Client: My target is a plasmid stabilization protein from Flavobacteriales. The site spans helical surfaces, neighboring strands and a loop, and my binder is an antibody Fv.

Target sequence: MKIVWEDRALSDLKNAISFIKLQSPKNAEMVLEKLIKLSESLSNMPYKFPKEPVYNRENIRFVTKWSFKIIYQVENEMIIILRIFSIHQNPDKILE

Starting design: VH: EVQLVQSGAEVKKPGESLKISCKGSGYMFLIYKIGWVRQMPGKGLEWMGDIYPIRSETTYSEKFKVQVTISADKSISTAYLQWSSLKASDTAMYYCARIGPPMNRKLEGVIQYWGQGTLVTVSS VL: DIVMTQTPLSLSVTPGQPASISCRSSQSLLDSYGDTYLHWYLQKPGQSPQLLIYKVSNRASGVPDRFSGSGSGTDFTLKISRVEAEDVGVYYCSQSRTSPITFGQGTKVEIK

Backbone model:
Amino acid sequence: MKIVWEDRALSDLKNAISFIKLQSPKNAEMVLEKLIKLSESLSNMPYKFPKEPVYNRENIRFVTKWSFKIIYQVENEMIIILRIFSIHQNPDKILE
Amino acid sequence: EVQLVQSGAEVKKPGESLKISCKGSGYMFLIYKIGWVRQMPGKGLEWMGDIYPIRSETTYSEKFKVQVTISADKSISTAYLQWSSLKASDTAMYYCARIGPPMNRKLEGVIQYWGQGTLVTVSS
Amino acid sequence: DIVMTQTPLSLSVTPGQPASISCRSSQSLLDSYGDTYLHWYLQKPGQSPQLLIYKVSNRASGVPDRFSGSGSGTDFTLKISRVEAEDVGVYYCSQSRTSPITFGQGTKVEIK
């Protein structure tokens, strides 16, 4: 399956990594690599992670890594990364 | 703002080595490929190869793969193009270019930003 | 490698008149997901190339609407509805459907 990131997910990633980079450039690089690697692993059994409850769609799932919630959609032989969301934010902002 | 700033013009003799640079700023350097494009005097554009910094993965045009080395230093957001032994036929303008991130379908393979170019002159 | 062929290679245009540049690829630039990887760049005299149009018909930021792209498969066209003095330079089509990225020969546009 092809893994693609929507513009919003790239923006989310940029914002998260920029914050970490201010504290530790080395940690920012490691986090970036691990989040990308996690997204690539989603093509293997893409429905094994739970349905995302705010979207509430069978083909929209999520996985957590550290404080980040990776929200993705399974569609047309693709895994589409929709959001990189902080688990400490108000869940209502997921759809914003 | 996104910027690609290249090292200055070079005047070299055949057989000398050379390493030119392209420093990226104003964007997340690691997730965009940096490509190198040659333009011989009065000629068109030729893609030489690229590097994907987060993976340290390089791709070369068959024409250039034994002639140059492409590398990057992630700590200073800088890509390099390098010759071990220059030839007079290497005289050209060399551009670095930021290619859209492989992970983003909208801009995949699109060159949005170009460096100012580095003129390399190789003559005896 | 996918060969990109442009016609004409040189174009002399009266200001305010339309111009059209053709680009043909040796293989289809359409992928299995419906995207077509054909792009247009302009290199103005003494400048680096700049993106005009990506994926056939999408104008890059700041590009005037007098520029339009069209085509499909292997045949593509760049149109300038009214050529202005600032439009002079060399226009290149390019494909990124397969590695390596390849460019057309360029079309030099001049004002007569």

Consultant: Every structure and binding outcome here is computed from models of the complex, not measured. Numbering runs sequentially along each chain, without an antibody scheme.

Initially, heavy-chain Met28, Leu30, Ile31 and Ile54 gather around target Leu32, while heavy-chain Met103 pairs backbones with target Trp5. Salt bridges include heavy-chain Arg55 with target Glu40 and heavy-chain Glu108 with target Lys2.

Client: Does heavy-chain Ile54 to Arg strengthen the binder's predicted hold on the target?

Consultant: No, predicted binding stays roughly where it is. Arginine forms salt bridges with target Glu33 and Glu40 but gives up isoleucine's contact with target Leu32. The charge pairing may simply offset the lost hydrophobic packing. The starting design stays.

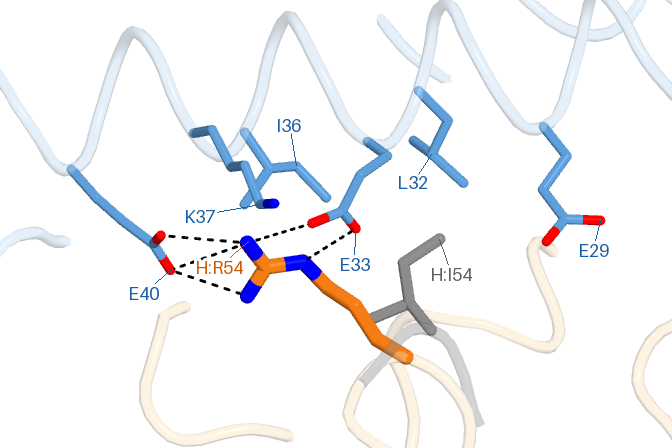
Heavy-chain Ile54 to Arg near target Leu32, Glu33 and Glu40, with the old side chain gray, the new one orange and target residues blue. Dashes in these pictures mark polar contacts in a single prediction; the text goes by what most predictions agree on, which may be fewer bonds.

Client: Does light-chain Tyr37 to Phe reduce the modeled affinity?

Consultant: No, it seems steady in the prediction. Tyrosine only grazes target Lys2, and phenylalanine makes no lasting contact, so the hydroxyl apparently contributes little in this design. The mutation is not kept.

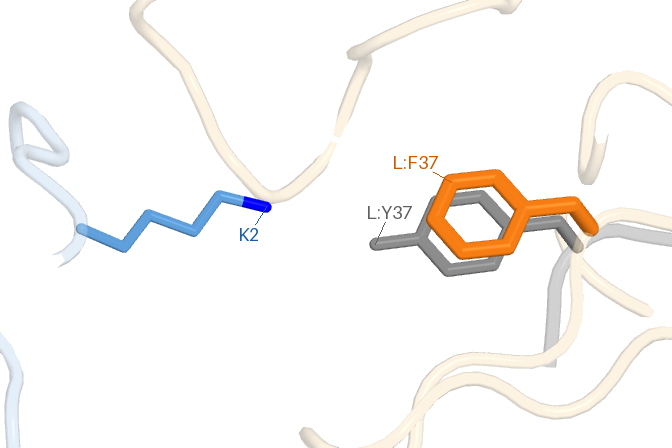
Light-chain Tyr37 to Phe near target Lys2.

Client: Is heavy-chain Pro102 to Tyr predicted to be a gain-of-affinity mutation?

Consultant: Yes, predicted affinity improves. This CDR-H3 proline has no stable target contact, whereas tyrosine lies against target Glu40 and hydrogen-bonds to it. Elsewhere, light-chain Asp31 gains a salt bridge to target Lys2, and heavy-chain Asn104 loses its hydrogen bonds to the target. A side chain that reaches the target plausibly helps. This becomes the best design so far.

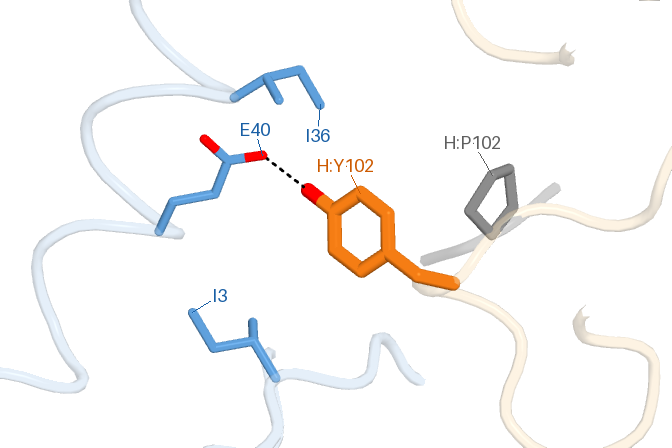
Heavy-chain Pro102 to Tyr near target Ile3, Ile36 and Glu40.

Client: My colleague expects light-chain Tyr33 to Lys to bind more poorly than the best design so far. Is that true?

Consultant: Yes, predicted binding is far weaker. This CDR-L1 tyrosine rests against target Lys2, Glu77 and Met78 and hydrogen-bonds to the Glu77 backbone. Lysine merely brushes target Met78, and the salt bridge from light-chain Asp31 disappears. Losing the ring probably hurts, and a positive charge near target Lys2 may compound that.

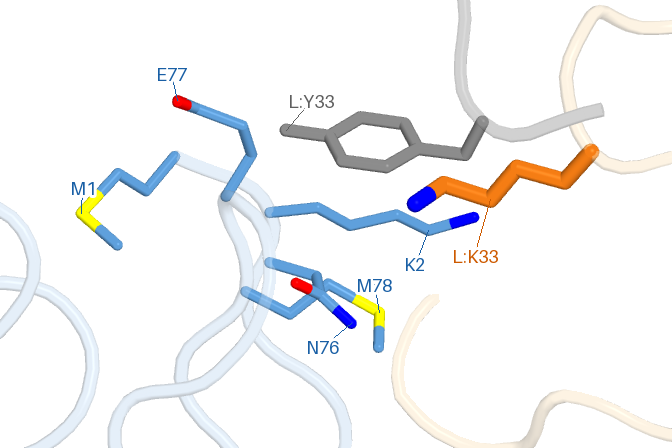
Light-chain Tyr33 to Lys near target Lys2, Glu77 and Met78.

Client: Do heavy-chain Ile54 to His and Met103 to Ala together push predicted affinity up or down?

Consultant: Down, by a large predicted margin. Alanine keeps the backbone hydrogen bond to target Trp5 but loses methionine's packing against target Trp5, Leu10 and Ile36. Histidine keeps contact with target Glu33 but not Leu32. Both remove hydrophobic contact, so either could be responsible.

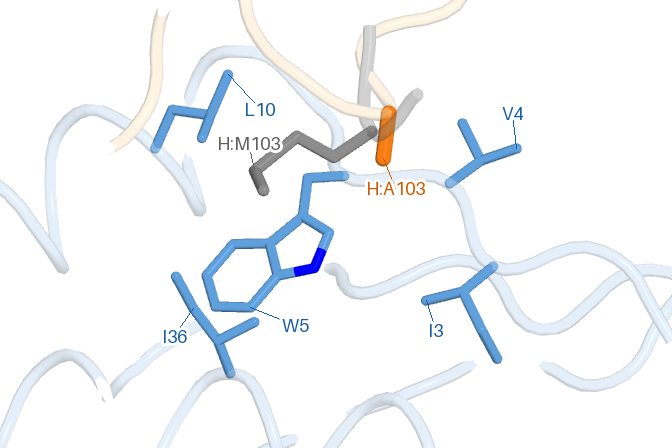
Heavy-chain Met103 to Ala near target Trp5, Leu10 and Ile36.

Client: Is the variant with heavy-chain Tyr52 to Phe and Glu108 to Gln worth synthesizing if I want tighter binding?

Consultant: No, it is predicted to bind worse. Glutamine turns the salt bridge with target Lys2 into a hydrogen bond, and phenylalanine loses a faint contact with target Ile36. The missing charge is a plausible cause, but neither mutation is tested alone.

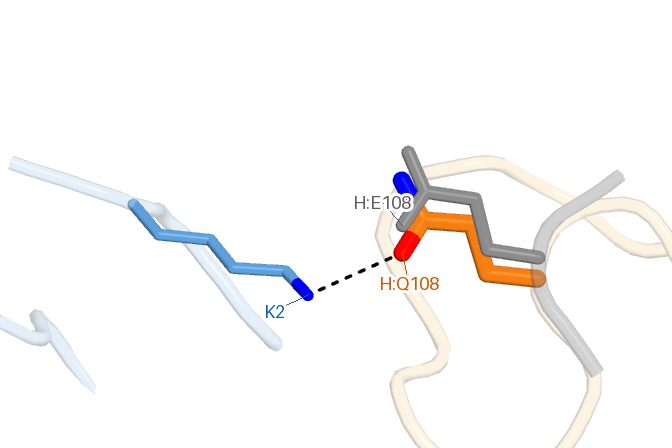
Heavy-chain Glu108 to Gln near target Lys2.

Client: Do heavy-chain Arg55 to Lys and Asn104 to Ile strengthen the modeled hold on the target?

Consultant: Yes, together they strengthen predicted binding. Lysine preserves the salt bridge to target Glu40. Isoleucine replaces an asparagine that no longer engages the target and settles against target Leu10, which heavy-chain Met103 releases. That hydrophobic match may explain the gain, though the credit belongs to the pair. Both carry forward.

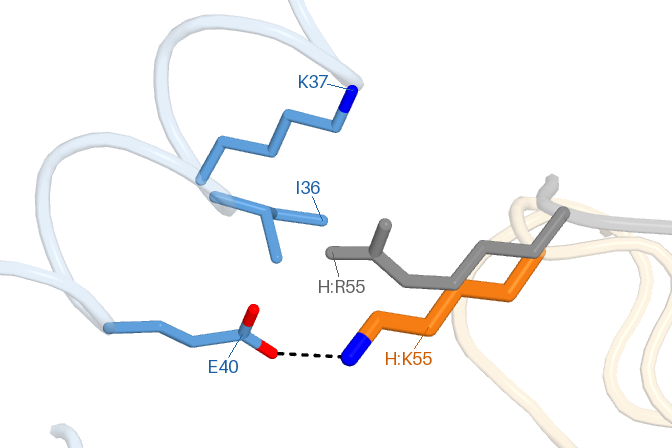
Heavy-chain Arg55 to Lys near target Ile36, Lys37 and Glu40.

Client: Does heavy-chain Met103 to Val with light-chain Asp35 to Glu reduce the expected affinity?

Consultant: Yes, predicted affinity falls sharply. Beforehand, methionine lies against target Trp5 and Ile36, and aspartate only skims target Lys2. The variant cannot be placed reliably on the target, so its contacts are unknown. Short, branched valine may lack methionine's reach, but the light-chain mutation could also matter.

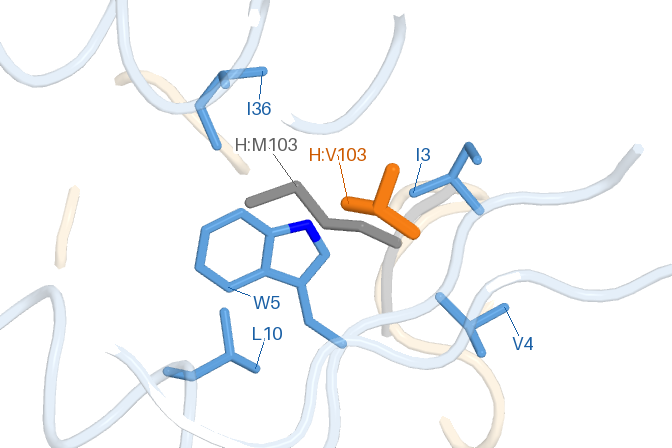
Heavy-chain Met103 to Val with target Trp5, Leu10 and Ile36.

Client: Does heavy-chain Met28 to Leu bring a predicted gain in affinity?

Consultant: No, it reduces predicted affinity. Leucine keeps this CDR-H1 position's contacts with target Leu13 and Lys14 and adds Ile17, while heavy-chain Ile31 and Ile54 pick up target Ile36. The contacts don't explain the decline.

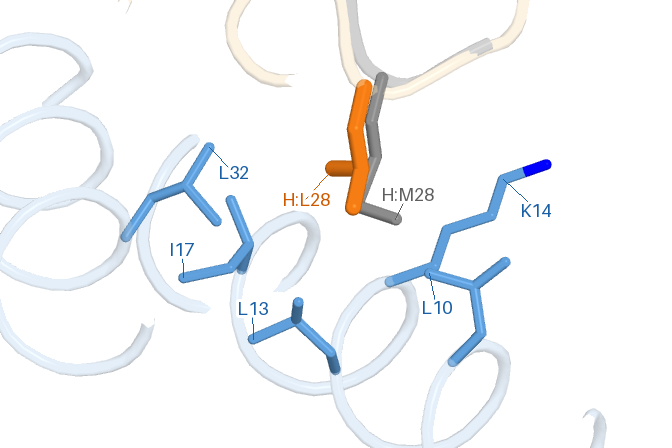
Heavy-chain Met28 to Leu near target Leu13, Lys14 and Ile17.

Client: Would heavy-chain Ile111 to Met bind more poorly than the best design so far, as my colleague expects?

Consultant: Yes, much more poorly in the prediction. Neither side chain holds a contact with the target. Elsewhere, heavy-chain Lys74 loses its packing against target Glu29, while new contacts include a hydrogen bond from heavy-chain Tyr32 to target Lys14. These changes don't account for the drop, though an indirect effect on CDR-H3 shape is possible.

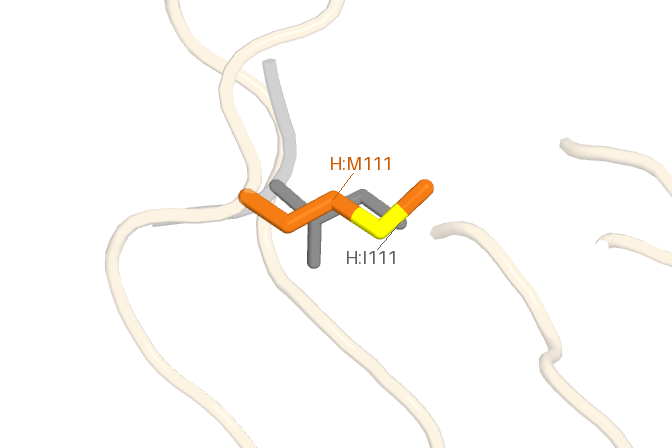
Heavy-chain Ile111 to Met, with no target residue close enough to draw.

Client: Which way do heavy-chain Gly26 to Ala and Ile54 to His push the computed affinity?

Consultant: Steeply down, according to the prediction. Alanine loses glycine's marginal contact with target Lys14. Where isoleucine meets target Leu32 and Glu33, histidine meets target Ile36 and Lys37 and hydrogen-bonds to Glu40. The binder shifts, and heavy-chain Ile31 also leaves target Leu32. Disturbing that hydrophobic patch may be costly, though neither mutation is isolated.

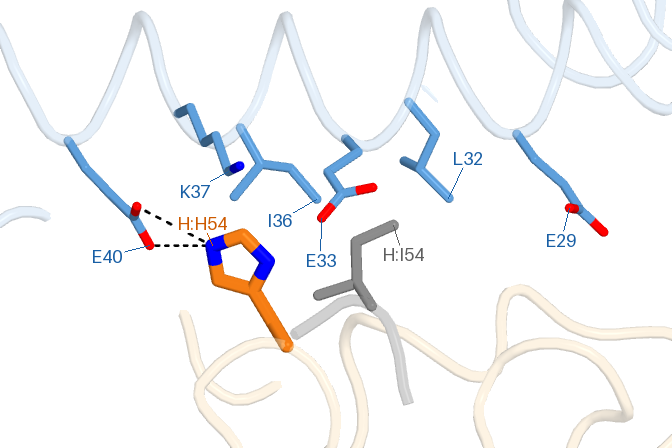
Heavy-chain Ile54 to His near target Leu32, Ile36, Lys37 and Glu40.

Client: Is light-chain Tyr37 to Val worth synthesizing for tighter binding?

Consultant: No, it is expected to bind far worse. In the best design so far, this tyrosine hydrogen-bonds to target Lys2. Valine loses that bond, and heavy-chain Arg105 comes away from target Val4. Since phenylalanine is tolerated in the starting design, the aromatic ring may matter more than the hydroxyl, perhaps by supporting nearby loops.

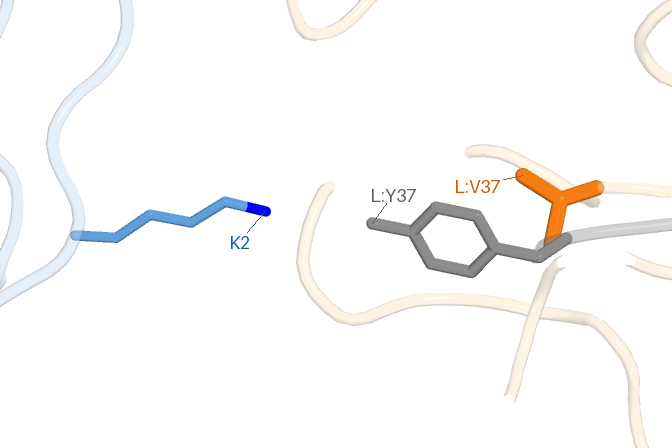
Light-chain Tyr37 to Val near target Lys2.

Client: Does heavy-chain Gly26 to Lys with light-chain Tyr37 to Asp strengthen the modeled grip?

Consultant: No, predicted binding gets much weaker, and there is no dependable arrangement from which to read contacts. Aspartate removes the ring near target Lys2, while the new lysine could bring like charge toward target Lys14. Either might hurt.

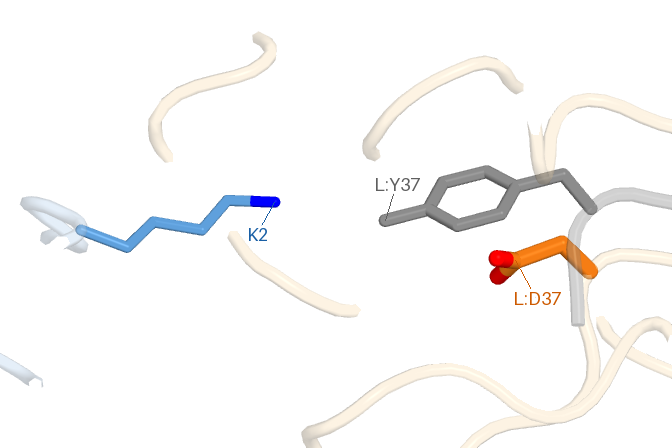
Light-chain Tyr37 to Asp with target Lys2.

Client: Do heavy-chain Ile54 to Phe and Lys55 to Asn reduce predicted affinity?

Consultant: Yes, the predicted decrease is large. Asparagine forfeits the salt bridge to target Glu40, and phenylalanine trades target Leu32 for Ile36 and Lys37. The binder moves, with heavy-chain Lys74 switching its salt bridge from target Glu29 to Glu33. Added bulk, lost charge or both may unsettle CDR-H2.

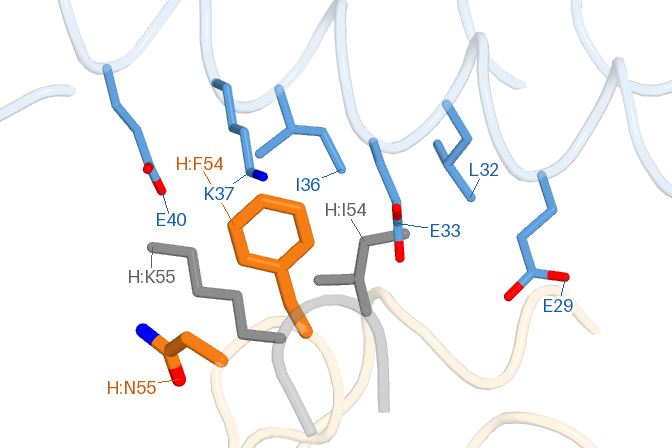
Heavy-chain Ile54 to Phe and Lys55 to Asn near target Leu32, Ile36, Lys37 and Glu40.

Client: Is heavy-chain Tyr102 to Glu a predicted gain-of-affinity mutation?

Consultant: Yes, computed affinity improves. By now the tyrosine lies against target Lys2 instead of Glu40, and glutamate keeps that contact. Heavy-chain Arg105 no longer holds its positive charge close to target Lys2, and heavy-chain Lys74 gains a salt bridge to target Glu33. Better charge balance is a plausible reason, although the new glutamate forms no salt bridge with the target. This becomes the best design so far.

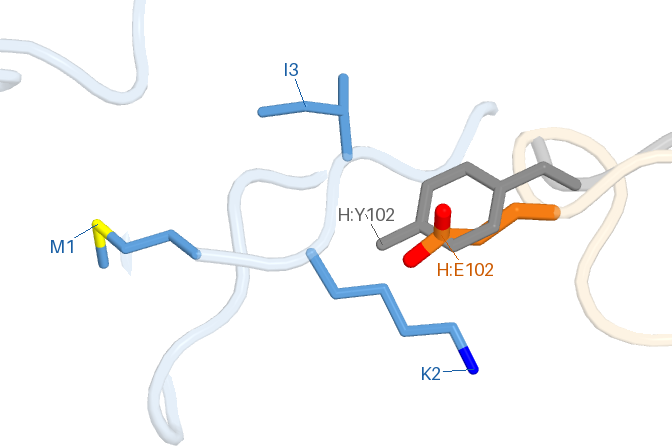
Heavy-chain Tyr102 to Glu near target Met1, Lys2 and Ile3.

Client: My colleague predicts poorer binding for light-chain Tyr33 to Gly than for that design. Do you agree?

Consultant: Yes, modeled binding is weaker. Glycine loses the packing against target Lys2, Glu77 and Met78, along with the hydrogen bond to the Glu77 backbone. Heavy-chain Arg105 also leaves target Val4 and again approaches target Lys2. As with lysine here, the missing ring probably matters.

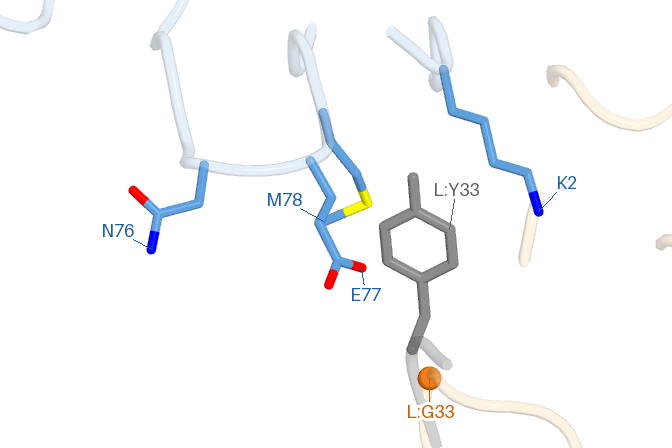
Light-chain Tyr33 to Gly near target Lys2, Glu77 and Met78.

Client: In your opinion, does heavy-chain Met28 to Tyr move predicted affinity up or down?

Consultant: Down, in the prediction. Tyrosine stays against target Lys14 and hydrogen-bonds to its backbone, but loses target Leu13. Because leucine keeps that contact and also fares worse, methionine's slender, flexible shape may be what suits this spot.

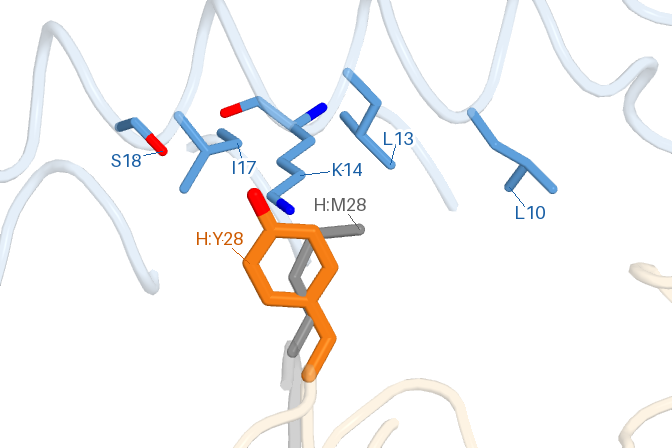
Heavy-chain Met28 to Tyr near target Leu13, Lys14 and Ile17.

Client: Which design comes out best overall?

Consultant: The one carrying heavy-chain Arg55 to Lys, Pro102 to Glu and Asn104 to Ile, with the light chain unchanged. It is predicted to bind far better than the start, and its interface is modeled with confidence.

Final design: VH: EVQLVQSGAEVKKPGESLKISCKGSGYMFLIYKIGWVRQMPGKGLEWMGDIYPIKSETTYSEKFKVQVTISADKSISTAYLQWSSLKASDTAMYYCARIGPEMIRKLEGVIQYWGQGTLVTVSS VL: DIVMTQTPLSLSVTPGQPASISCRSSQSLLDSYGDTYLHWYLQKPGQSPQLLIYKVSNRASGVPDRFSGSGSGTDFTLKISRVEAEDVGVYYCSQSRTSPITFGQGTKVEIK

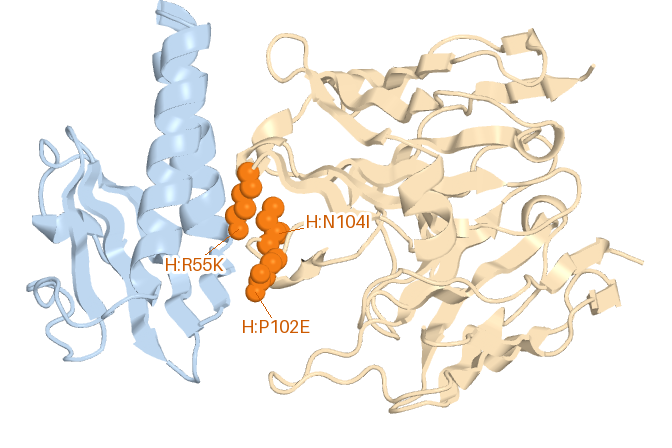
The final complex, with the target pale blue, the binder pale orange and side chains that differ from the start as orange spheres.

Client: What does this target want from a binder?

Consultant: Along the helices, the predictions favor nonaromatic hydrophobic side chains: heavy-chain Met28 against target Leu13 and Lys14, heavy-chain Leu30, Ile31 and Ile54 around target Leu32, and heavy-chain Ile104 on target Leu10. Heavy-chain Met103 links strand and helix, pairing backbones with target Trp5 and reaching target Ile36.

They also favor complementary charge, with heavy-chain Lys55 and Lys74 facing target Glu40 and Glu33, and heavy-chain Glu102 and Glu108 near target Lys2. That lysine also meets light-chain Tyr33 and Tyr37, where aromatic rings appear important.

The predictions argue against removing those rings, adding positive charge near target Lys2, or replacing heavy-chain Met28 or Ile111, even though the latter lacks direct contact. On the less certain evidence of paired mutations, they also discourage shortening heavy-chain Met103, putting a ring at heavy-chain position 54, or neutralizing heavy-chain positions 55 and 108.